The surface covered by this antibody Fv runs across several β-strands, two flanking helices and the C-terminal tail of its target, a GIY-YIG nuclease family protein from the Patescibacteria group. The structures are computed, and every change in binding is a prediction rather than a measurement.

Target sequence: MYFVYLLQSEKDHQYYIGQTQDLSIRLEQHNAGTVRSTRHRTPFRLVGHETHPTRAEARWREYTLKRSAHQRKKFIEKLTHIPG

Starting Fv: VH: EVQLVESGGGLVQPGGSLRLSCAASGFTFSSYEMHWVRQAPGKGLEWVASIWVEVNVKYYADSVKGRFTISADTSKNTAYLQMNSLRAEDTAVYYCARANTPNISGGGLAYWGQGTLVTVSS VL: DIQMTQSPSSLSASVGDRVTITCRASQSIRSYLAWYQQKPGKAPKLLIYSASTLQSGVPSRFSGSRSGTDFTLTISSLQPEDFATYYCQQNGYSPYTFGQGTKVEIK

Predicted structure:
């Protein structure tokens, strides 16, 4: 299983979107400061995730979210909206 | 129907160990956060630990870090709390609870078990 | 850690009264705030989540609001079955701390 995930920085309150096969390891890497692109924004909390059966689907979803402000906004809204 | 049933509570001496189980049914177990919340006799609620079951992301209260381990077995639809190095202040009713939404943090704990009593006493 | 300061610690009220319970976070938690009701010998019951969203099956006399780091649970017309202890919990930032509780007694 492959995961497209949403983190929120506890430092700047902004989001980070990524893809991984092992989210617990990847989150530890972010919070240990070993990911160059995010080390200045630690710590992060997990906000939510989507699950994909294939790497290709997860990579395509991540690619789409990074290139489309509309799709990224919808993704963030989906994972921060808590229905009753 | 969502159901959560805790088991494994009992009397244990300080320094001892105990494993609590939370048997879940009526929902897709892997899709939800599971939590342990405890309540000492006559006291308020204290959050203990949580697990994002599908992704194995875990969080702990400071009072239990290094002593307690939350885990889940998706083949048995069961969450666990392994409690080591138990202290008198760990004496409480332990509830398991499920988040109200799948794969999203920050909601509420909509489903609770009945609780299981852990007594840590000489 | 984020401290949740709940007040009052207890109150007495009559059936039909408007009851207000407050919870203050020691730092911003946005709207990541839940309210629970607990009766003696029972597990807690979720009333409100996301500061103001009513959980399914909860009577509409319960409502929640947020002003900055101050959160309020309101019971618009207290009923006999509302005699209970109420807890807030922040659930945005681990550890997910509870307030100390407010015991509501019927006069």

Binder residues are marked HC (heavy chain) or LC (light chain), and unmarked residues belong to the target. Numbering is sequential along each chain. The starting Fv is the current lead until a design surpasses it.

With HC Met34→Phe + HC Asn103→Leu + HC Ile104→Gly + LC Arg30→Asn, predicted binding is much weaker. HC Leu103 keeps the backbone hydrogen bond to His49 but cannot make asparagine's side-chain bond. HC Gly104 gives up close contact with Leu79, and LC Asn30 loses the bond to Tyr15. HC position 34 has no lasting target contact either way.

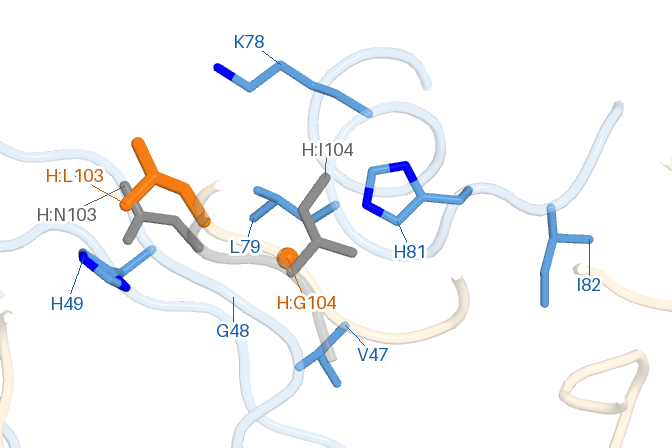
HC Asn103→Leu + HC Ile104→Gly near His49 and Leu79, with old side chains gray, new ones orange and target residues blue. Dashes in these pictures mark polar contacts in a single prediction; only those that persist from model to model count as bonds in the text.

HC Glu54→Val + HC Thr101→Glu + HC Ile104→Gly + LC Arg30→Asn leaves predicted binding essentially unchanged. HC Val54 forfeits hydrogen bonds to His49 and Thr51, while HC Glu101 shifts from Ile82 and Pro83 to His81. A new backbone bond between HC Ser105 and Leu79 may compensate. Since the last two replacements recur here without a net penalty, suspicion for the preceding loss falls on HC Leu103 or HC Phe34.

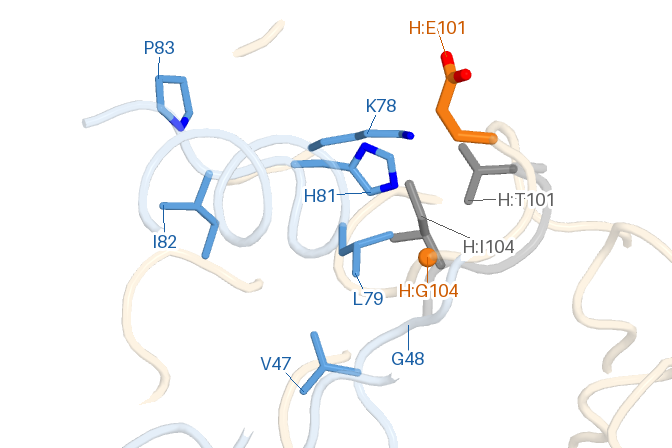
HC Ile104→Gly + HC Thr101→Glu, with Leu79, His81, Ile82 and Pro83.

HC Val57→Ile + LC Tyr32→Ser is predicted to be tolerated, without gain. The isoleucine still covers Leu23, Ser24 and Leu27, though no longer Leu46. The serine loses tyrosine's hydrogen bond and packing with Arg45, but HC Tyr59 now lies against that arginine, perhaps offsetting the loss.

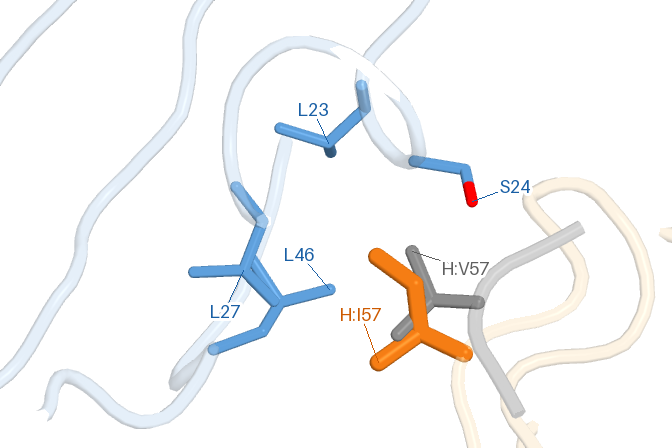
HC Val57→Ile beside Leu23, Ser24, Leu27 and Leu46.

The modelled interface deteriorates with HC Trp52→Val + HC Ile104→Met. The broad tryptophan ring spans Leu46, Gly48 and His49, whereas valine reaches only Leu46. Methionine retains Leu79 and adds His81, so reduced coverage of the strand is the likelier cause.

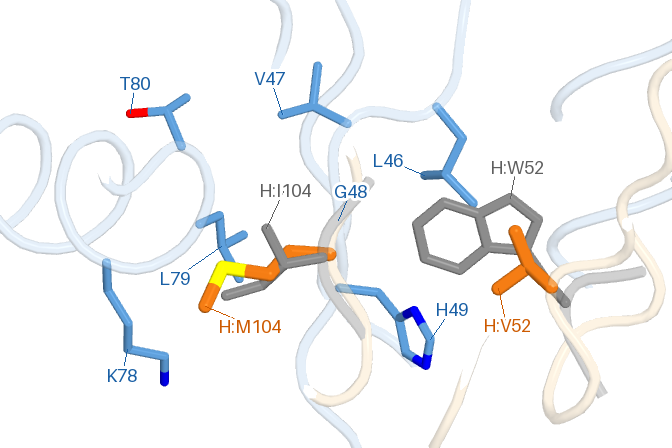
HC Ile104→Met + HC Trp52→Val, with Leu46, Gly48, His49 and Leu79.

A design carrying HC Glu54→Leu + HC Gly107→Asp is predicted to bind worse. Leucine keeps the contact with Phe3 but has no polar group for His49 or Thr51. The aspartate gains a hydrogen bond to His81, while nearby HC Ser105 loses one to the Val47 backbone. Either replacement could be responsible.

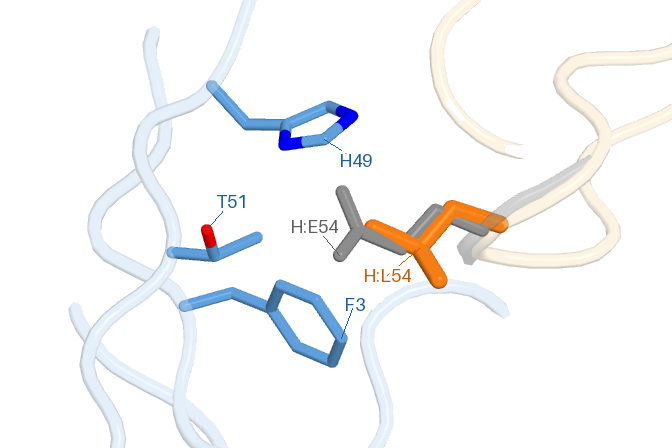
HC Glu54→Leu next to Phe3, His49 and Thr51.

HC Asn103→Lys + LC Arg30→Ile is predicted to be severely damaging. The complex cannot be modelled reliably, so the new contacts are unknown. The original residues hydrogen-bond to His49 and Tyr15, respectively, and a long, charged lysine may fit poorly where asparagine meets the strand.

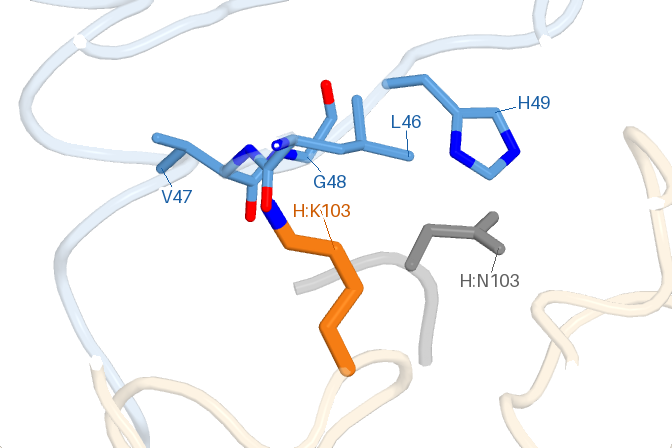
HC Asn103→Lys, overlaid on the earlier design's pose, near Leu46, Val47, Gly48 and His49.

Predicted binding is improved by LC Arg30→Asn + LC Tyr93→Phe, and this design becomes the current lead. The asparagine abandons the bond to Tyr15, and phenylalanine rests against Arg45 as tyrosine does. These contacts do not explain the gain, although removing a positive charge from the vicinity of Arg45 might help.

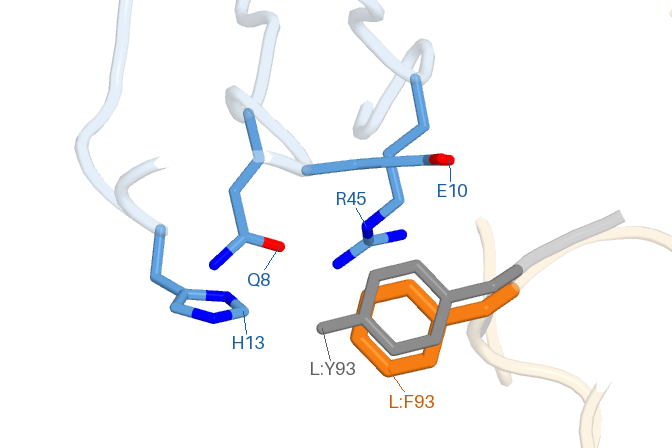
LC Tyr93→Phe with Gln8, Glu10, His13 and Arg45.

HC Asn56→Lys + HC Ile104→Gly is predicted to be advantageous, and both replacements are carried forward. HC position 56 only grazes Ser24, before and after. Glycine sacrifices side-chain contact with Leu79, but HC Ser105 gains a backbone bond to that residue and HC Thr101 bonds to His81. Both bonds also appear in the first design containing HC Gly104, suggesting that glycine lets the loop settle differently.

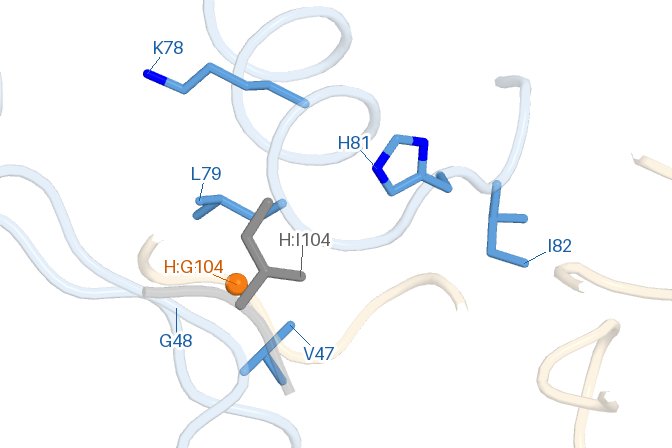
HC Ile104→Gly among Val47, Gly48, Leu79 and His81.

With HC Glu54→His + LC Ser50→Tyr, predicted binding is greatly reduced. Histidine keeps Phe3 but loses the hydrogen bond to Thr51. LC Tyr50 still bonds to His81, though no longer to its backbone, and the bonds from HC Thr101 to His81 and HC Gly106 to Leu79 disappear. The larger ring may disturb the fit around the tail.

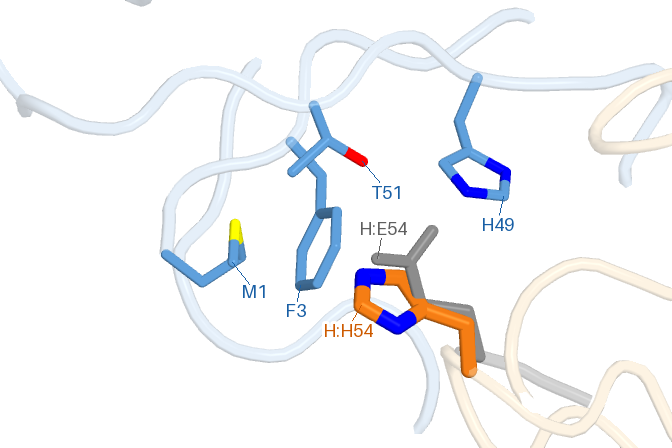
HC Glu54→His facing Phe3, His49 and Thr51.

The design with HC Asn103→Asp + LC Tyr96→Phe is predicted to bind far worse and yields no dependable model of the complex. LC Tyr96 has no persistent target contact, which points tentatively to HC position 103. Aspartate matches asparagine in size, but it is charged and its side chain cannot donate a hydrogen bond.

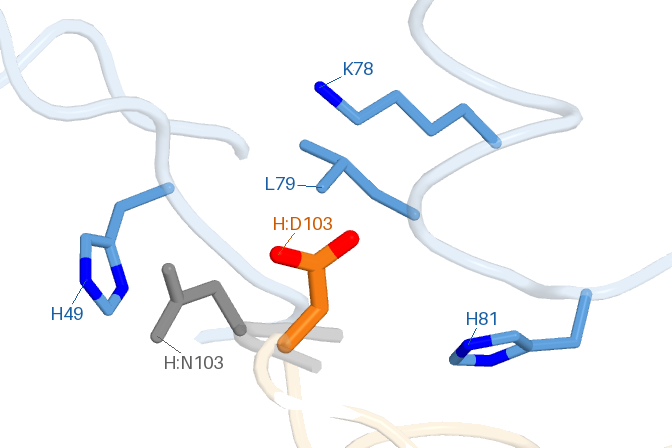
HC Asn103→Asp with His49, Lys78, Leu79 and His81.

For HC Thr101→Glu + HC Asn103→Leu + HC Gly106→Arg + LC Phe93→Tyr, the modelled interface deteriorates sharply. HC Glu101 loses the bond to His81, and HC Leu103 retains only the backbone bond to His49. HC Arg106 bonds to Gln8, but gives up glycine's backbone link to Leu79 and brings a positive charge close to Arg45, probably causing repulsion. LC Tyr93 keeps His13 but leaves Gln8 and Glu10.

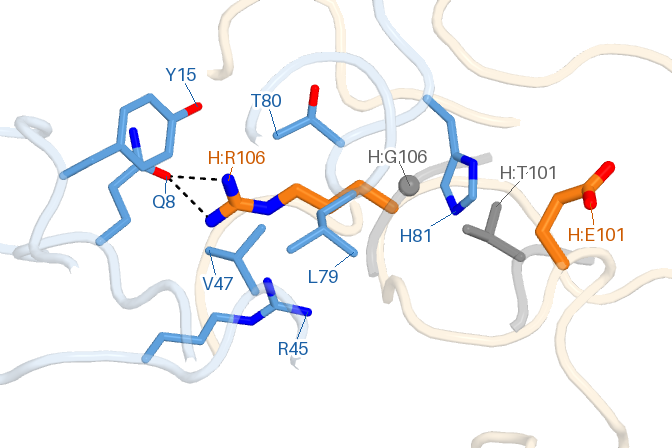
HC Gly106→Arg + HC Thr101→Glu near Gln8, Arg45, Leu79 and His81.

Predicted binding is stronger with HC Glu33→Gln + HC Thr101→Leu + HC Gly104→Val + LC Asn30→Glu, which becomes the current lead. Valine restores hydrophobic contact with Leu79, leucine lies against His81 without threonine's hydrogen bond, and LC Glu30 bonds to Gln8. LC Tyr32 and LC Phe93 both gain contact with Arg45, while HC Gln33 has no lasting target partner. No single replacement can be credited. The gain comes despite the loss of the HC Ser105 backbone bond to Leu79 and the HC Asn103 side-chain bond to His49.

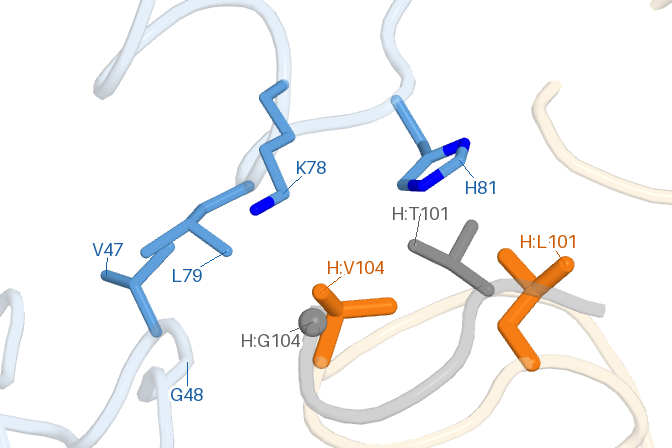
HC Gly104→Val + HC Thr101→Leu beside Leu79 and His81.

HC Tyr59→Phe + HC Val104→Tyr is predicted to be highly damaging. Without its hydroxyl, HC position 59 loses a hydrogen bond to the Leu46 backbone and touches Leu27 instead. HC Tyr104 exchanges Leu79 for Thr80 and His81, and its neighbor HC Asn103 loses the backbone bond to His49. The bulky ring may pull the loop away from the strand.

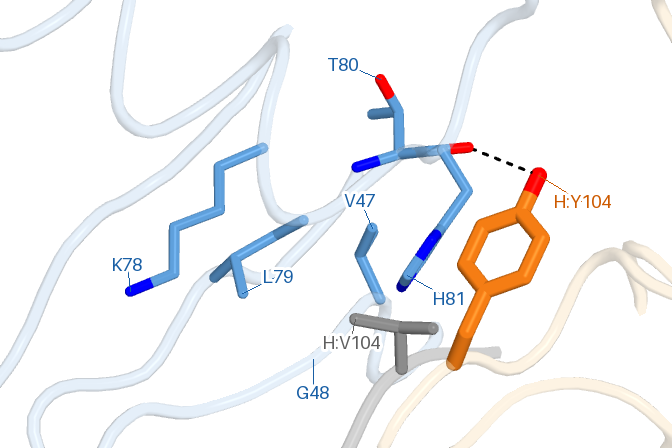
HC Val104→Tyr with Leu79, Thr80 and His81.

Combining HC Val55→His + HC Asn103→Leu + LC Ser50→Tyr + LC Ser52→Tyr makes predicted binding much weaker. HC His55 keeps Phe3, Leu23 and His49 and adds a hydrogen bond to the last. HC Leu103 preserves the existing contacts, LC Tyr50 meets His81, and LC Tyr52 finds no steady partner. However, HC Trp52 loses Gly48 and His49, and HC Glu54 loses its bond to Thr51, perhaps through crowding around His49.

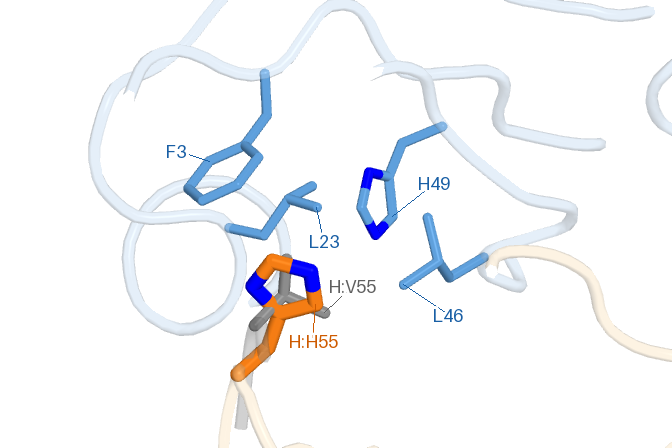
HC Val55→His among Phe3, Leu23, Leu46 and His49.

With HC Glu54→Arg + HC Tyr59→Asp, predicted binding is drastically reduced, and the placement of the Fv is too uncertain to assign contacts. Both replacements alter charge, and they remove the side chains that bond to Thr51 and the Leu46 backbone.

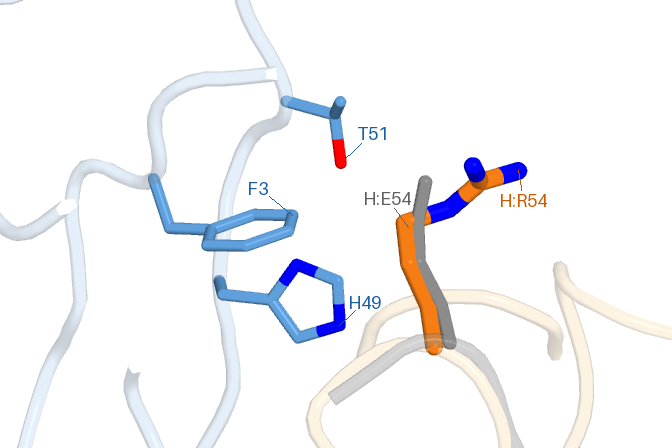
HC Glu54→Arg, superimposed on the earlier design's pose, near Phe3, His49 and Thr51.

The design bearing HC Val55→Ile + HC Tyr59→Lys is predicted to bind worse. Isoleucine touches the same three residues as valine, but lysine loses the Leu46 bond and finds no substitute. HC Val57 also slips from Leu23 and Leu46, and LC Gly92 loses its bond to Arg45. All three replacements of HC Tyr59 accompany predicted losses, suggesting that its hydroxyl helps anchor this region.

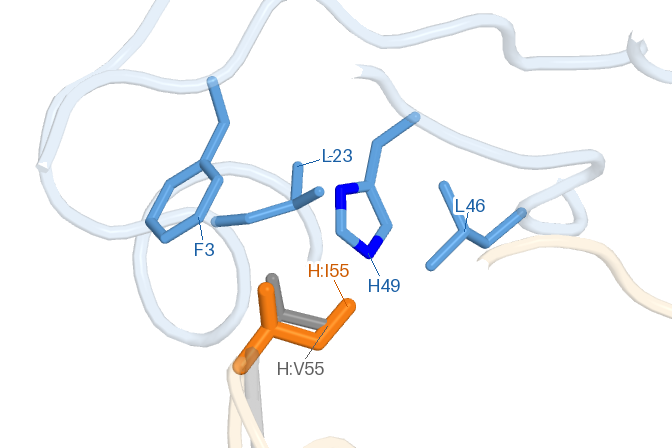
HC Val55→Ile against Phe3, Leu23, Leu46 and His49.

HC Val104→Ile + LC Tyr32→Arg weakens predicted binding. Isoleucine preserves the Leu79 contact. Arginine, however, exchanges a hydrogen bond with Arg45 for a close approach of two positive charges, and LC Glu30 loses Gln8. Repulsion is a plausible cause, since neutral serine here is tolerated in an earlier design.

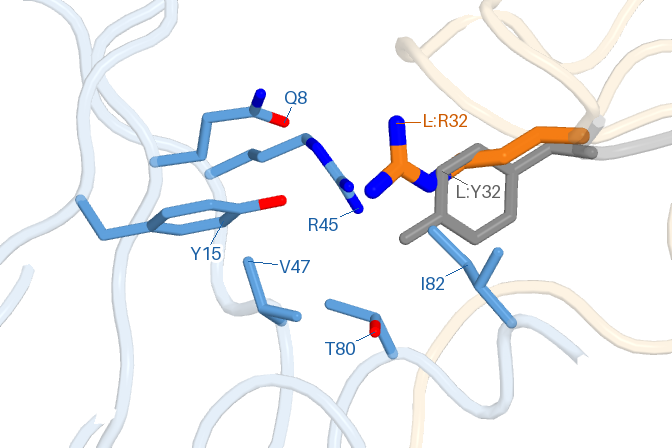
LC Tyr32→Arg near Gln8, Tyr15 and Arg45.

The modelled interface deteriorates with HC Glu54→Arg + LC Ser50→Ile. Arginine lies against Phe3 and His49 but makes no bond to Thr51, and isoleucine's closer contact with His81 apparently does not compensate.

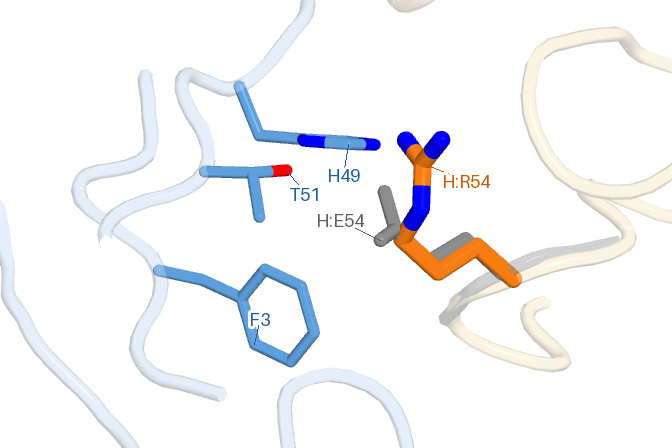
HC Glu54→Arg alongside Phe3, His49 and Thr51.

The best design overall differs from the starting Fv by HC Glu33→Gln + HC Asn56→Lys + HC Thr101→Leu + HC Ile104→Val + LC Arg30→Glu + LC Tyr93→Phe. It is predicted to bind far better, with a confidently modelled interface.

Its sequence: VH: EVQLVESGGGLVQPGGSLRLSCAASGFTFSSYQMHWVRQAPGKGLEWVASIWVEVKVKYYADSVKGRFTISADTSKNTAYLQMNSLRAEDTAVYYCARANLPNVSGGGLAYWGQGTLVTVSS VL: DIQMTQSPSSLSASVGDRVTITCRASQSIESYLAWYQQKPGKAPKLLIYSASTLQSGVPSRFSGSRSGTDFTLTISSLQPEDFATYYCQQNGFSPYTFGQGTKVEIK

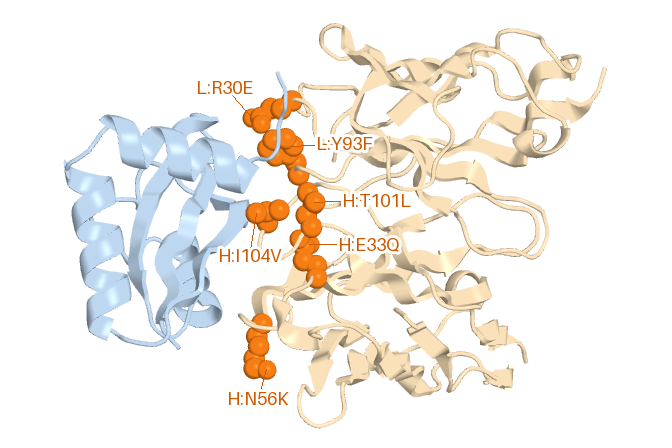
The whole final complex, with the target pale blue, the binder pale orange and side chains that differ from the start as orange spheres.

The predictions favor a binder built around the strand from Arg45 to His49, although individual preferences are inferred from grouped replacements. HC Asn103 and HC Ser105 pair with the backbone, HC Trp52 supplies a broad ring, and HC Tyr59 offers a hydroxyl to Leu46. Every design that replaces HC Asn103 suffers a large predicted loss, so this small, neutral amide is best retained. Compact hydrophobic residues at HC positions 55 and 57 suit the patch formed by Phe3, Leu23 and Leu27. HC Glu54 is favored beside Thr51, with valine the only alternative to appear without a net penalty.

Toward the tail, the predictions favor leucine at HC position 101 against His81 and valine or glycine at HC position 104 by Leu79. Around Arg45 they favor the rings of LC Tyr32 and LC Phe93 and a backbone bond from LC Gly92, with LC Glu30 reaching Gln8. They disfavor added positive charge near Arg45, bulky rings at HC position 104 or LC position 50, and new peripheral contacts gained at the expense of the central strand.